The starting design is a nanobody that meets its target, an agmatinase from Streptomycetaceae, mainly through CDR2 and CDR3.

Target sequence: MAISVQVRTFTGTTETTCTHPAVAAVCSRAANEKLPLLGLIDPYDDTVFNCSQLRALIPELRALANDSAADEAEAVRGILALTAQVERQPHRYLVFNGD

Starting design: EVQLVESGGGLVKPGGSLRLSCAASGRTSSIEVMAWFRQAPGKEREFVSAIFSDGSIYYADSVKGRFTISRDNAKNSLYLQMNSLRAEDTAVYYCAAKLTDFVRSSGGIYRYWGQGTLVTVSS

A model of the two together, with the target as the first chain:
């Protein structure tokens, strides 16, 4: 099971993708911890966060990194770089693409 | 939940005009963005135009200057005025919407889709 994290525009175009192999583990741990936003990620479909939701999402990501193995912390840093991209440009979305 | 129903499609000659409508019902006060997409036979669905709740409006390059998107919040309706139509505009046109707070979405940014309305531009 692989989850990628993408920055997408409102047209559906993908601008940037993070394919770190530990993303799935990060998402699984977020679900087990029942995090309010990251715990909603569907590992088999798209989960879409807008820019305003990042205010609550970023602290969840940082909390996961604090108690994680090195590879999960690295994956979180990759995801955080994408959140910064979403915050820099209007009408972009952070998308967790499951399958 | 939100339901979207398109209307206004039909047959028109090149250079003509059509106005498409999309009636939204349900939890329409939560809509962040409404958009028009189109799909020609044998082609992938492509973006046409979008209007955001903050008033921002976007057009695909291929329709800019010819199509005008608008939204009537009192009627919960989205419109697409299509002028100077060309054969290349022939497609099924779809209305799509994304809610502000909803995060799970099958197949991308827009969770809600209408059934489509066919526009044929032909001599």
């Amino acid at each position: 099971m692989a989850i990628s994290v993408q920055v997408r525009t409102f047209t559906g175009t993908t601008e940037t993708t993070c394919t770190h192999p530990a993303v799935a583990a990060v998402c699984s741990r977020a679900a087990n911890e029942k995090l309010p936003l990251l715990g909603l990620i569907d590992p088999y479909d798209d989960t879409v966060f807008n820019c305003s939701q990042l205010r609550a999402l970023i602290p969840e990501l940082r909390a996961l990194a604090n108690d994680s193995a090195a590879d999960e912390a690295e994956a979180v840093r990759g995801i955080l770089a994408l959140t910064a991209q979403v915050e820099r440009q209007p009408h972009r979305y952070l998308v967790f693409n499951g399958d | 939940e939100v339901q979207l129903v398109e209307s206004g499609g039909g047959l028109v000659k090149p250079g003509g005009s059509l106005r498409l409508s999309c009636a939204a019902s349900g939890r329409t006060s939560s809509i962040e963005v409404m958009a028009w997409f189109r799909q020609a036979p044998g082609k992938e669905r492509e973006f046409v135009s979008a209007i955001f709740s903050d008033g921002s409006i976007y057009y695909a390059d291929s329709v800019k200057g010819r199509f005008t998107i608008s939204r009537d919040n009192a009627k919960n309706s989205l419109y697409l005025q299509m002028n100077s139509l060309r054969a290349e505009d022939t497609a099924v046109y779809y209305c799509a919407a994304k809610l502000t707070d909803f995060v799970r979405s099958s197949g991308g940014i827009y969770r809600y889709w209408g059934q489509g309305t066919l526009v044929t531009v032909s001599s």

Numbering is sequential along each chain and follows no antibody scheme. The binder's Phe47, Ala50, Phe52, Tyr58 and Tyr110 surround target Phe10, with Phe52 and Tyr58 also touching target His91. CDR3 pairs backbone to backbone with the target strand at Asp46 and Val48. All structures and outcomes here are a model's predictions, plausible but untested.

## Trial 1: positions 105 and 108

What happens with lysine in place of Ser105 and valine in place of Gly108?

Computed binding goes down sharply. Both original CDR3 residues make backbone hydrogen bonds to target Asp46. The variant cannot be placed reliably, so crowding by the larger side chains is only a guess. The starting design remains the parent sequence.

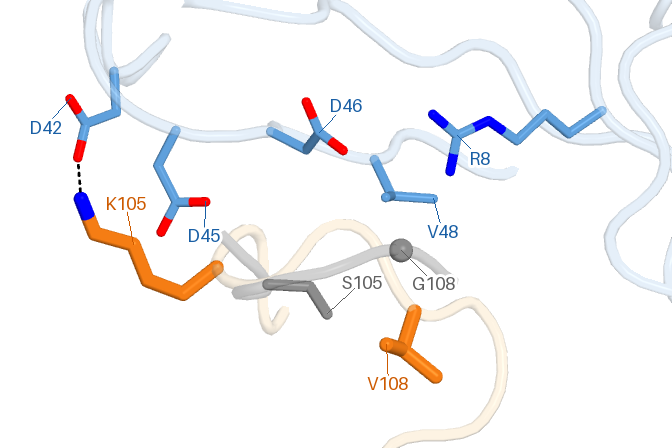
Lys105 and Val108 near target Asp45 and Asp46, with old side chains gray, new ones orange and target residues blue. The close-ups each come from a single predicted structure, whose polar contacts are dashed; only those that persist from model to model count as bonds in the text.

## Trial 2: positions 109 and 110

How do glutamate in place of Ile109 and phenylalanine in place of Tyr110 fare?

The variant scores far below the parent sequence. Ile109 rests against target Arg8 and Tyr93, whereas glutamate finds no lasting partner. Phe110 still touches target Phe10 but lacks the hydroxyl to bond with its backbone. Either loss could matter.

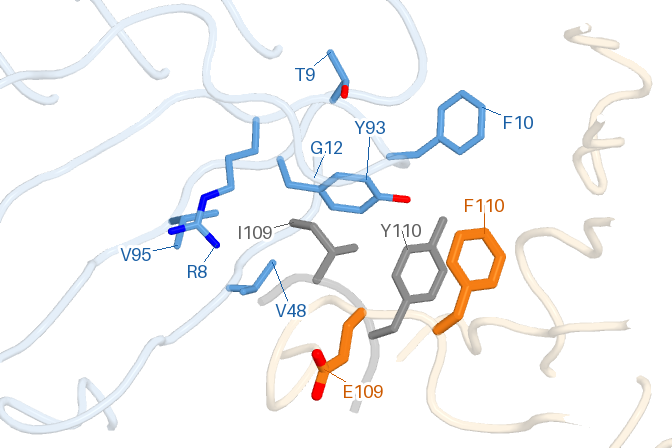
Glu109 and Phe110 with target Arg8, Phe10 and Tyr93.

## Trial 3: positions 33 and 104

What follows from threonine in place of Val33 and lysine in place of Arg104?

This design is predicted to bind more weakly. Position 33 only grazes target Tyr93 either way. Lysine stays against target Asp42 but loses arginine's hydrogen bond to the backbone of target Leu40. Binder Glu32 also loses its bond to target Asn50.

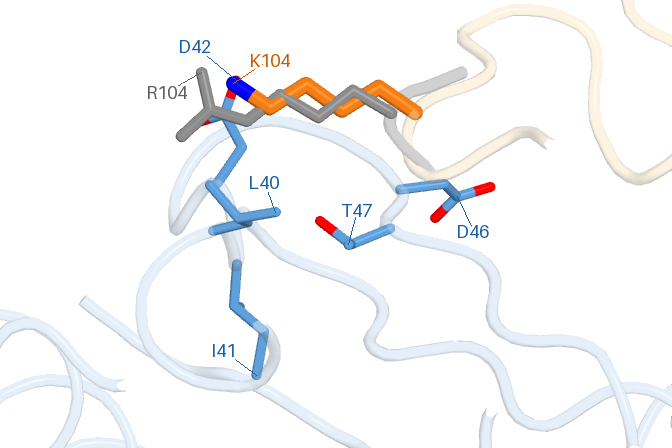
Lys104 near target Leu40 and Asp42.

## Trial 4: positions 52 and 98

What about tyrosine in place of Phe52 and serine in place of Lys98?

Computed binding is about unchanged, and the parent sequence stays. Tyr52 keeps the ring contacts and adds a hydrogen bond to target Tyr93, while the short serine gives up lysine's contacts with target Val48 and Tyr93. Gains and losses may cancel.

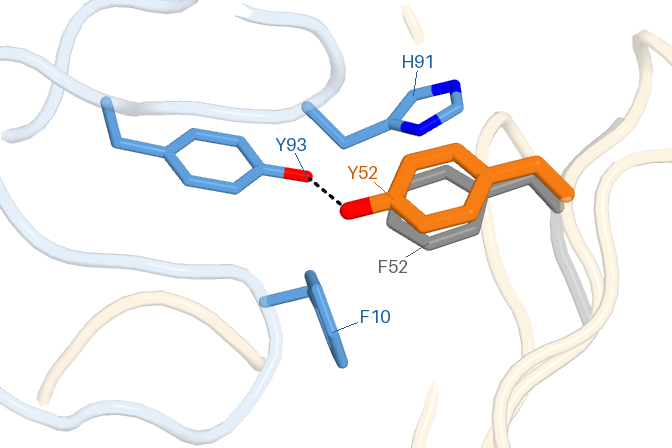
Tyr52 with target Phe10, His91 and Tyr93.

## Trial 5: positions 58 and 106

How does the design respond to valine in place of Tyr58 and tyrosine in place of Ser106?

It scores below the parent sequence. Valine still touches target Phe10 but loses both packing and hydrogen bonding with target His91. Tyr106 leans on target Asp45 without serine's hydrogen bond.

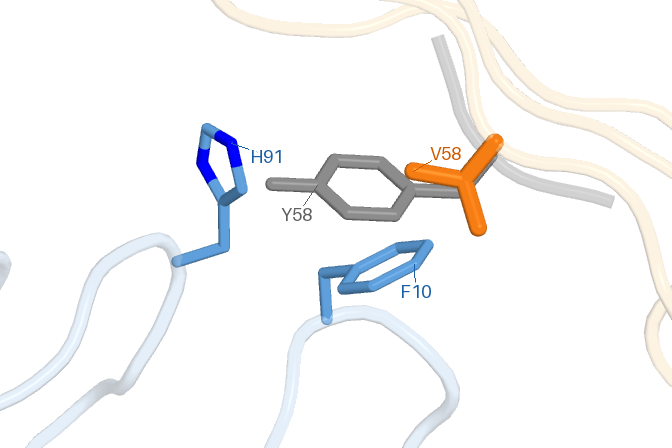
Val58 with target Phe10 and His91.

## Trial 6: positions 29 and 100

What comes of phenylalanine in place of Ser29 and serine in place of Thr100?

Computed binding goes up, and both edits enter the parent sequence. The backbone at 100 keeps its hydrogen bond to target Asn50 and adds one to target Gln53. Position 29, in CDR1, has no stable contact before or after, though an indirect contribution is possible.

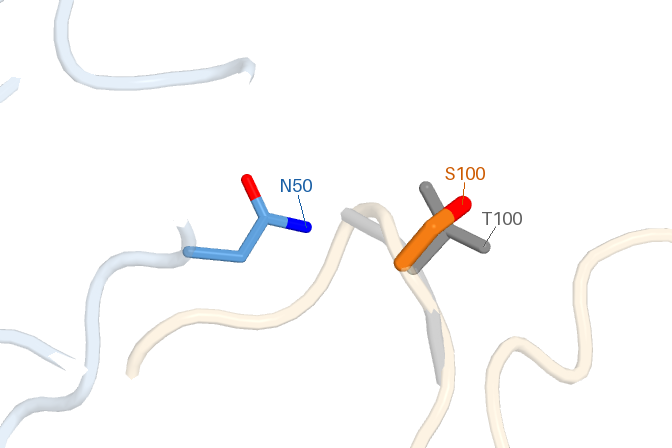
Ser100 beside target Asn50.

## Trial 7: positions 52 and 58

What is the effect of valine in place of Phe52 and phenylalanine in place of Tyr58?

The variant is predicted to bind far more weakly. Valine touches target His91 but no longer reaches target Phe10. Phe58 packs against both, yet cannot make tyrosine's hydrogen bond to the histidine. Ring size at 52, the hydroxyl at 58, or both appear important.

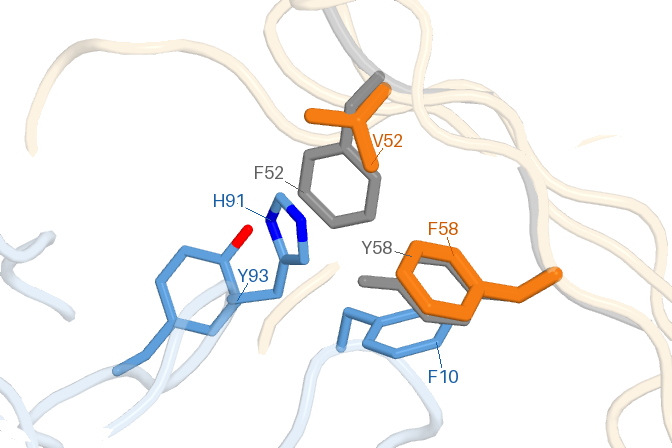
Val52 and Phe58 with target Phe10 and His91.

## Trial 8: positions 105 and 106

Where do alanine in place of Ser105 and histidine in place of Ser106 leave the design?

It scores above the parent sequence and replaces it. Local contacts do not explain this: Ala105 loses the backbone pairing with target Asp46, and His106 loses serine's faint touch on target Asp45. The loop may settle differently, since binder Arg104 now bonds to target Thr47, and the binder's Gly108 backbone to target Arg8.

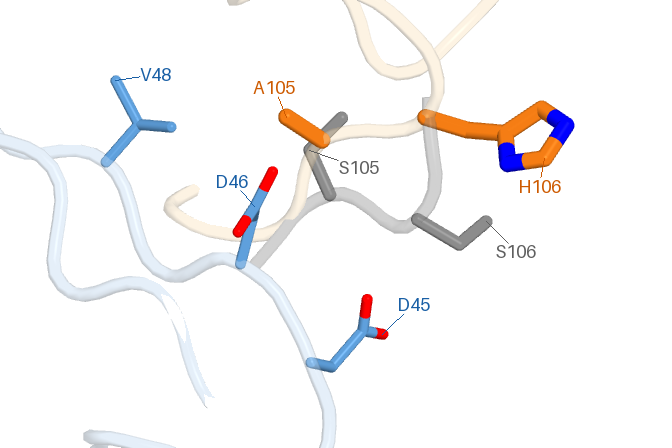
Ala105 and His106 near target Asp45 and Asp46.

## Trial 9: positions 104 and 109

What happens with lysine in place of Arg104 and leucine in place of Ile109?

Computed binding drops steeply. Lysine forms a salt bridge with target Asp42 but loses the hydrogen bonds to target Leu40 and Thr47. Leucine keeps isoleucine's partners, so the loss of arginine's branched, hydrogen-bonding tip is the likelier cause, though it is not isolated.

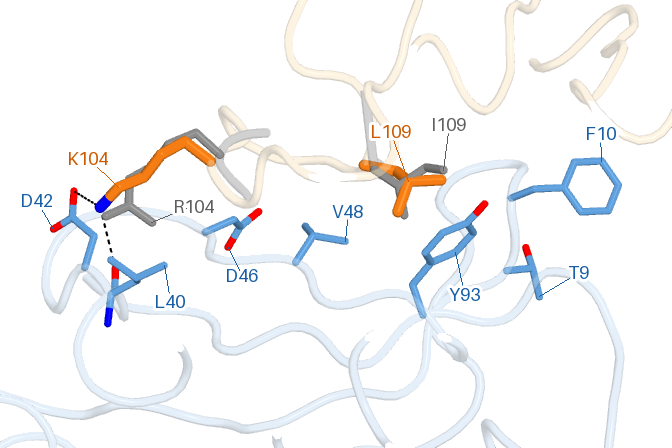
Lys104 and Leu109 with target Phe10, Leu40, Asp42 and Tyr93.

## Trial 10: positions 100 and 103

How do threonine in place of Ser100 and threonine in place of Val103 fare?

The variant scores about level with the parent sequence, which is retained. Backbone bonds to target Asn50 and Val48 survive. Thr103 keeps valine's contact with target Phe49 but loses those with target Leu40 and Thr47, apparently at little cost here.

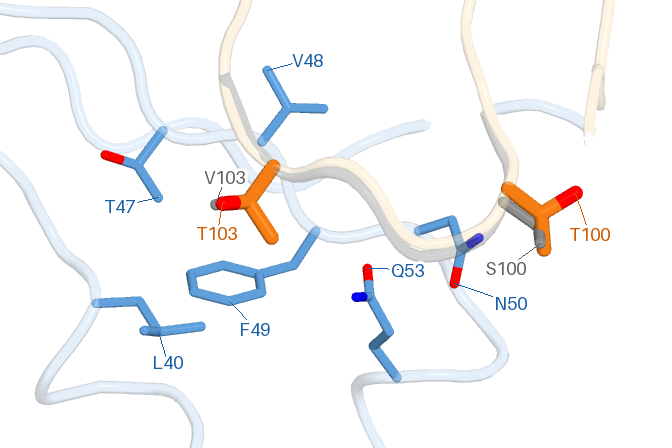
Thr100 and Thr103 with target Val48, Phe49 and Asn50.

## Trial 11: positions 58 and 100

What results from alanine in place of Tyr58 and aspartate in place of Ser100?

Weaker binding is predicted. Asp100 preserves the backbone bond to target Asn50, but Ala58 touches only target Phe10. Losing target His91 probably outweighs a new salt bridge between binder Arg104 and target Asp42.

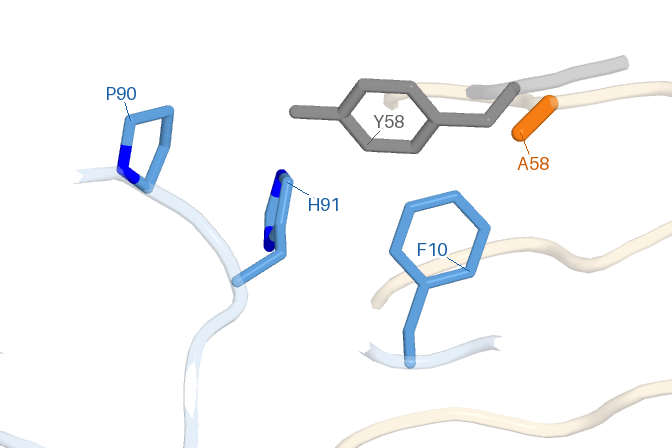
Ala58 with target Phe10, Pro90 and His91.

## Trial 12: positions 102 and 106

What about aspartate in place of Phe102 and serine in place of His106?

This design is predicted to bind more tightly and becomes the parent sequence. Contacts at the edited sites offer no reason: 102 still only brushes target Val48, and 106 remains unengaged. The benefit may be indirect, as binder Arg104 gains a salt bridge with target Asp42 and packing against target Thr47.

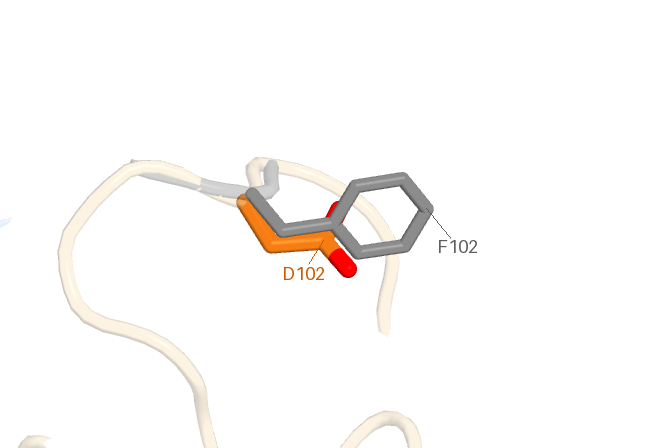
Aspartate in place of Phe102, with no target residue close enough to draw.

## Trial 13: positions 58 and 108

What follows from alanine in place of Tyr58 and glutamate in place of Gly108?

Computed binding goes down. Glu108 retains the backbone bond to target Arg8 and adds contact with target Gly12. Ala58 again loses hold of target His91, the more plausible cause.

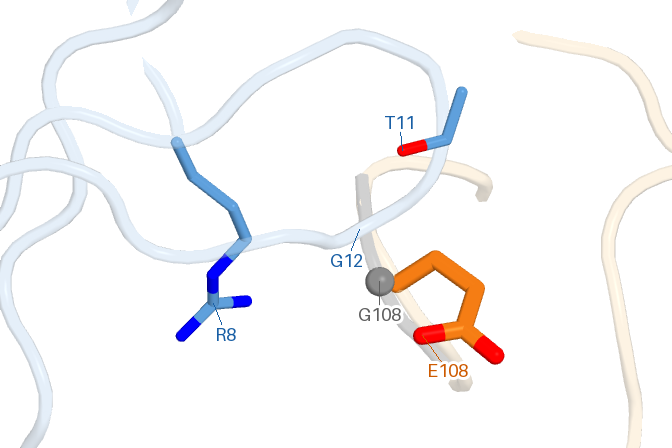
Glu108 near target Arg8, Thr11 and Gly12.

## Trial 14: positions 101 and 102

How does the design respond to arginine in place of Asp101 and glutamate in place of Asp102?

Predicted binding hardly moves, and neither edit is kept. Old and new residues only skim the target, at Gln53 and Val48 respectively, which may be why even a charge reversal is tolerated.

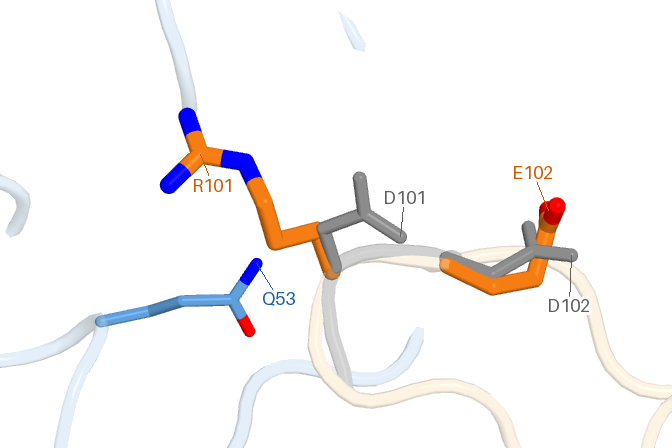
Arg101 and Glu102 with target Gln53.

## Trial 15: positions 56 and 98

What comes of tryptophan in place of Ser56 and phenylalanine in place of Lys98?

The pair scores below the parent sequence. Trp56 covers target Phe10 and His91, where serine only grazed the latter, and Phe98 adds target Val48 and Asn50 to lysine's contact with target Tyr93. However, binder Tyr58 loses target His91, suggesting that the added bulk displaces a more useful interaction.

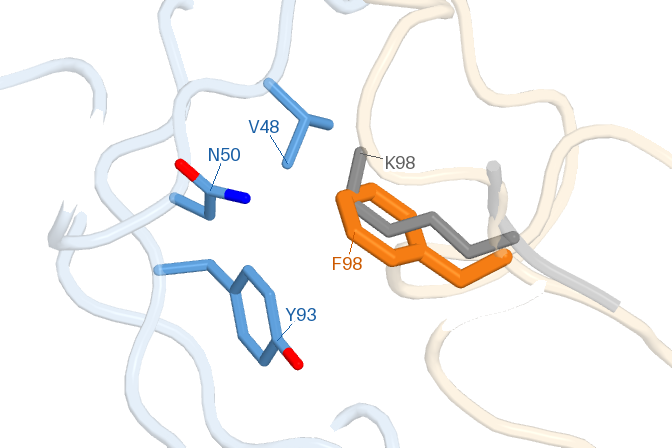
Phe98 with target Val48, Asn50 and Tyr93.

## Trial 16: positions 52 and 110

What is the effect of tryptophan in place of Phe52 and histidine in place of Tyr110?

Much weaker binding is predicted. Trp52 keeps its packing and adds a hydrogen bond to target His91. The smaller His110 scarcely reaches target Phe10 and loses the bond to its backbone, which seems the likelier cause.

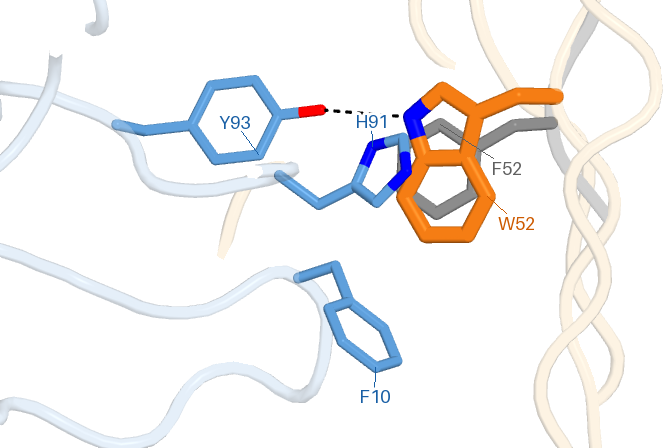
Trp52 with target Phe10, His91 and Tyr93.

## Trial 17: positions 98 and 103

Where do arginine in place of Lys98 and threonine in place of Val103 leave the design?

It scores far below the parent sequence. Arg98 adds contact with target Val48, but binder residues 103 and 104 both lose target Thr47. Since Thr103 is tolerated in trial 10, arginine or the combination may be responsible, although the parent sequences differ.

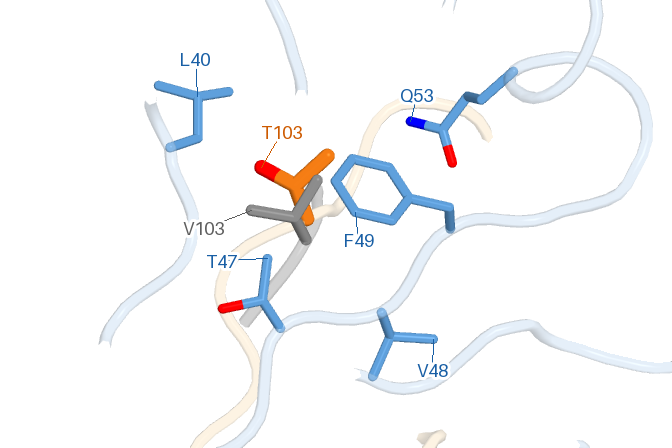
Thr103 with target Leu40, Thr47 and Phe49.

## What the target wants

The best design comes from trial 12 and is predicted to bind far more tightly than the start. It carries Phe29, Ser100, Asp102 and Ala105, with serine restored at 106.

Final design: EVQLVESGGGLVKPGGSLRLSCAASGRTFSIEVMAWFRQAPGKEREFVSAIFSDGSIYYADSVKGRFTISRDNAKNSLYLQMNSLRAEDTAVYYCAAKLSDDVRASGGIYRYWGQGTLVTVSS

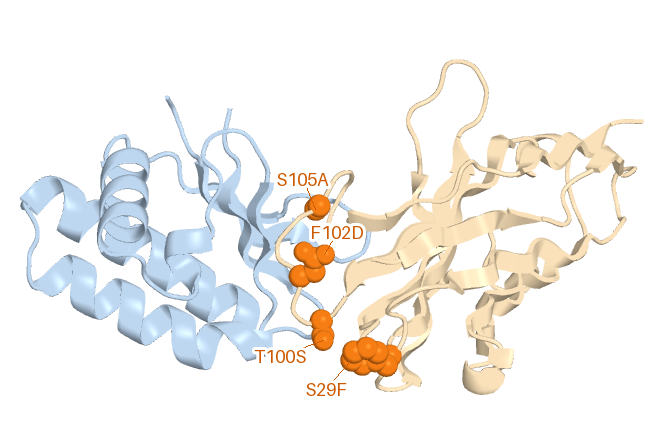
The final complex, with the target pale blue, the binder pale orange and side chains that differ from the start as orange spheres.

Because edits come in pairs, single-position preferences are inferences. The predictions favor aromatic rings at binder positions 52, 58 and 110 around target Phe10, supported by framework Phe47. Tyrosine suits 58 and 110, where it also hydrogen-bonds to target His91 and the target Phe10 backbone, respectively.

In CDR3 they favor a compact residue such as valine at 103, paired with the target strand, and hydrophobic isoleucine at 109. Arginine suits 104, reaching target Leu40, Asp42 and Thr47 together. Positions 101 and 102 appear tolerant of charged side chains.

The predictions argue against replacing either tyrosine, putting lysine at 104 or placing a charge at 109. More tentatively, they disfavor added bulk at 56, 98, 105 and 108, even where it brings extra contact.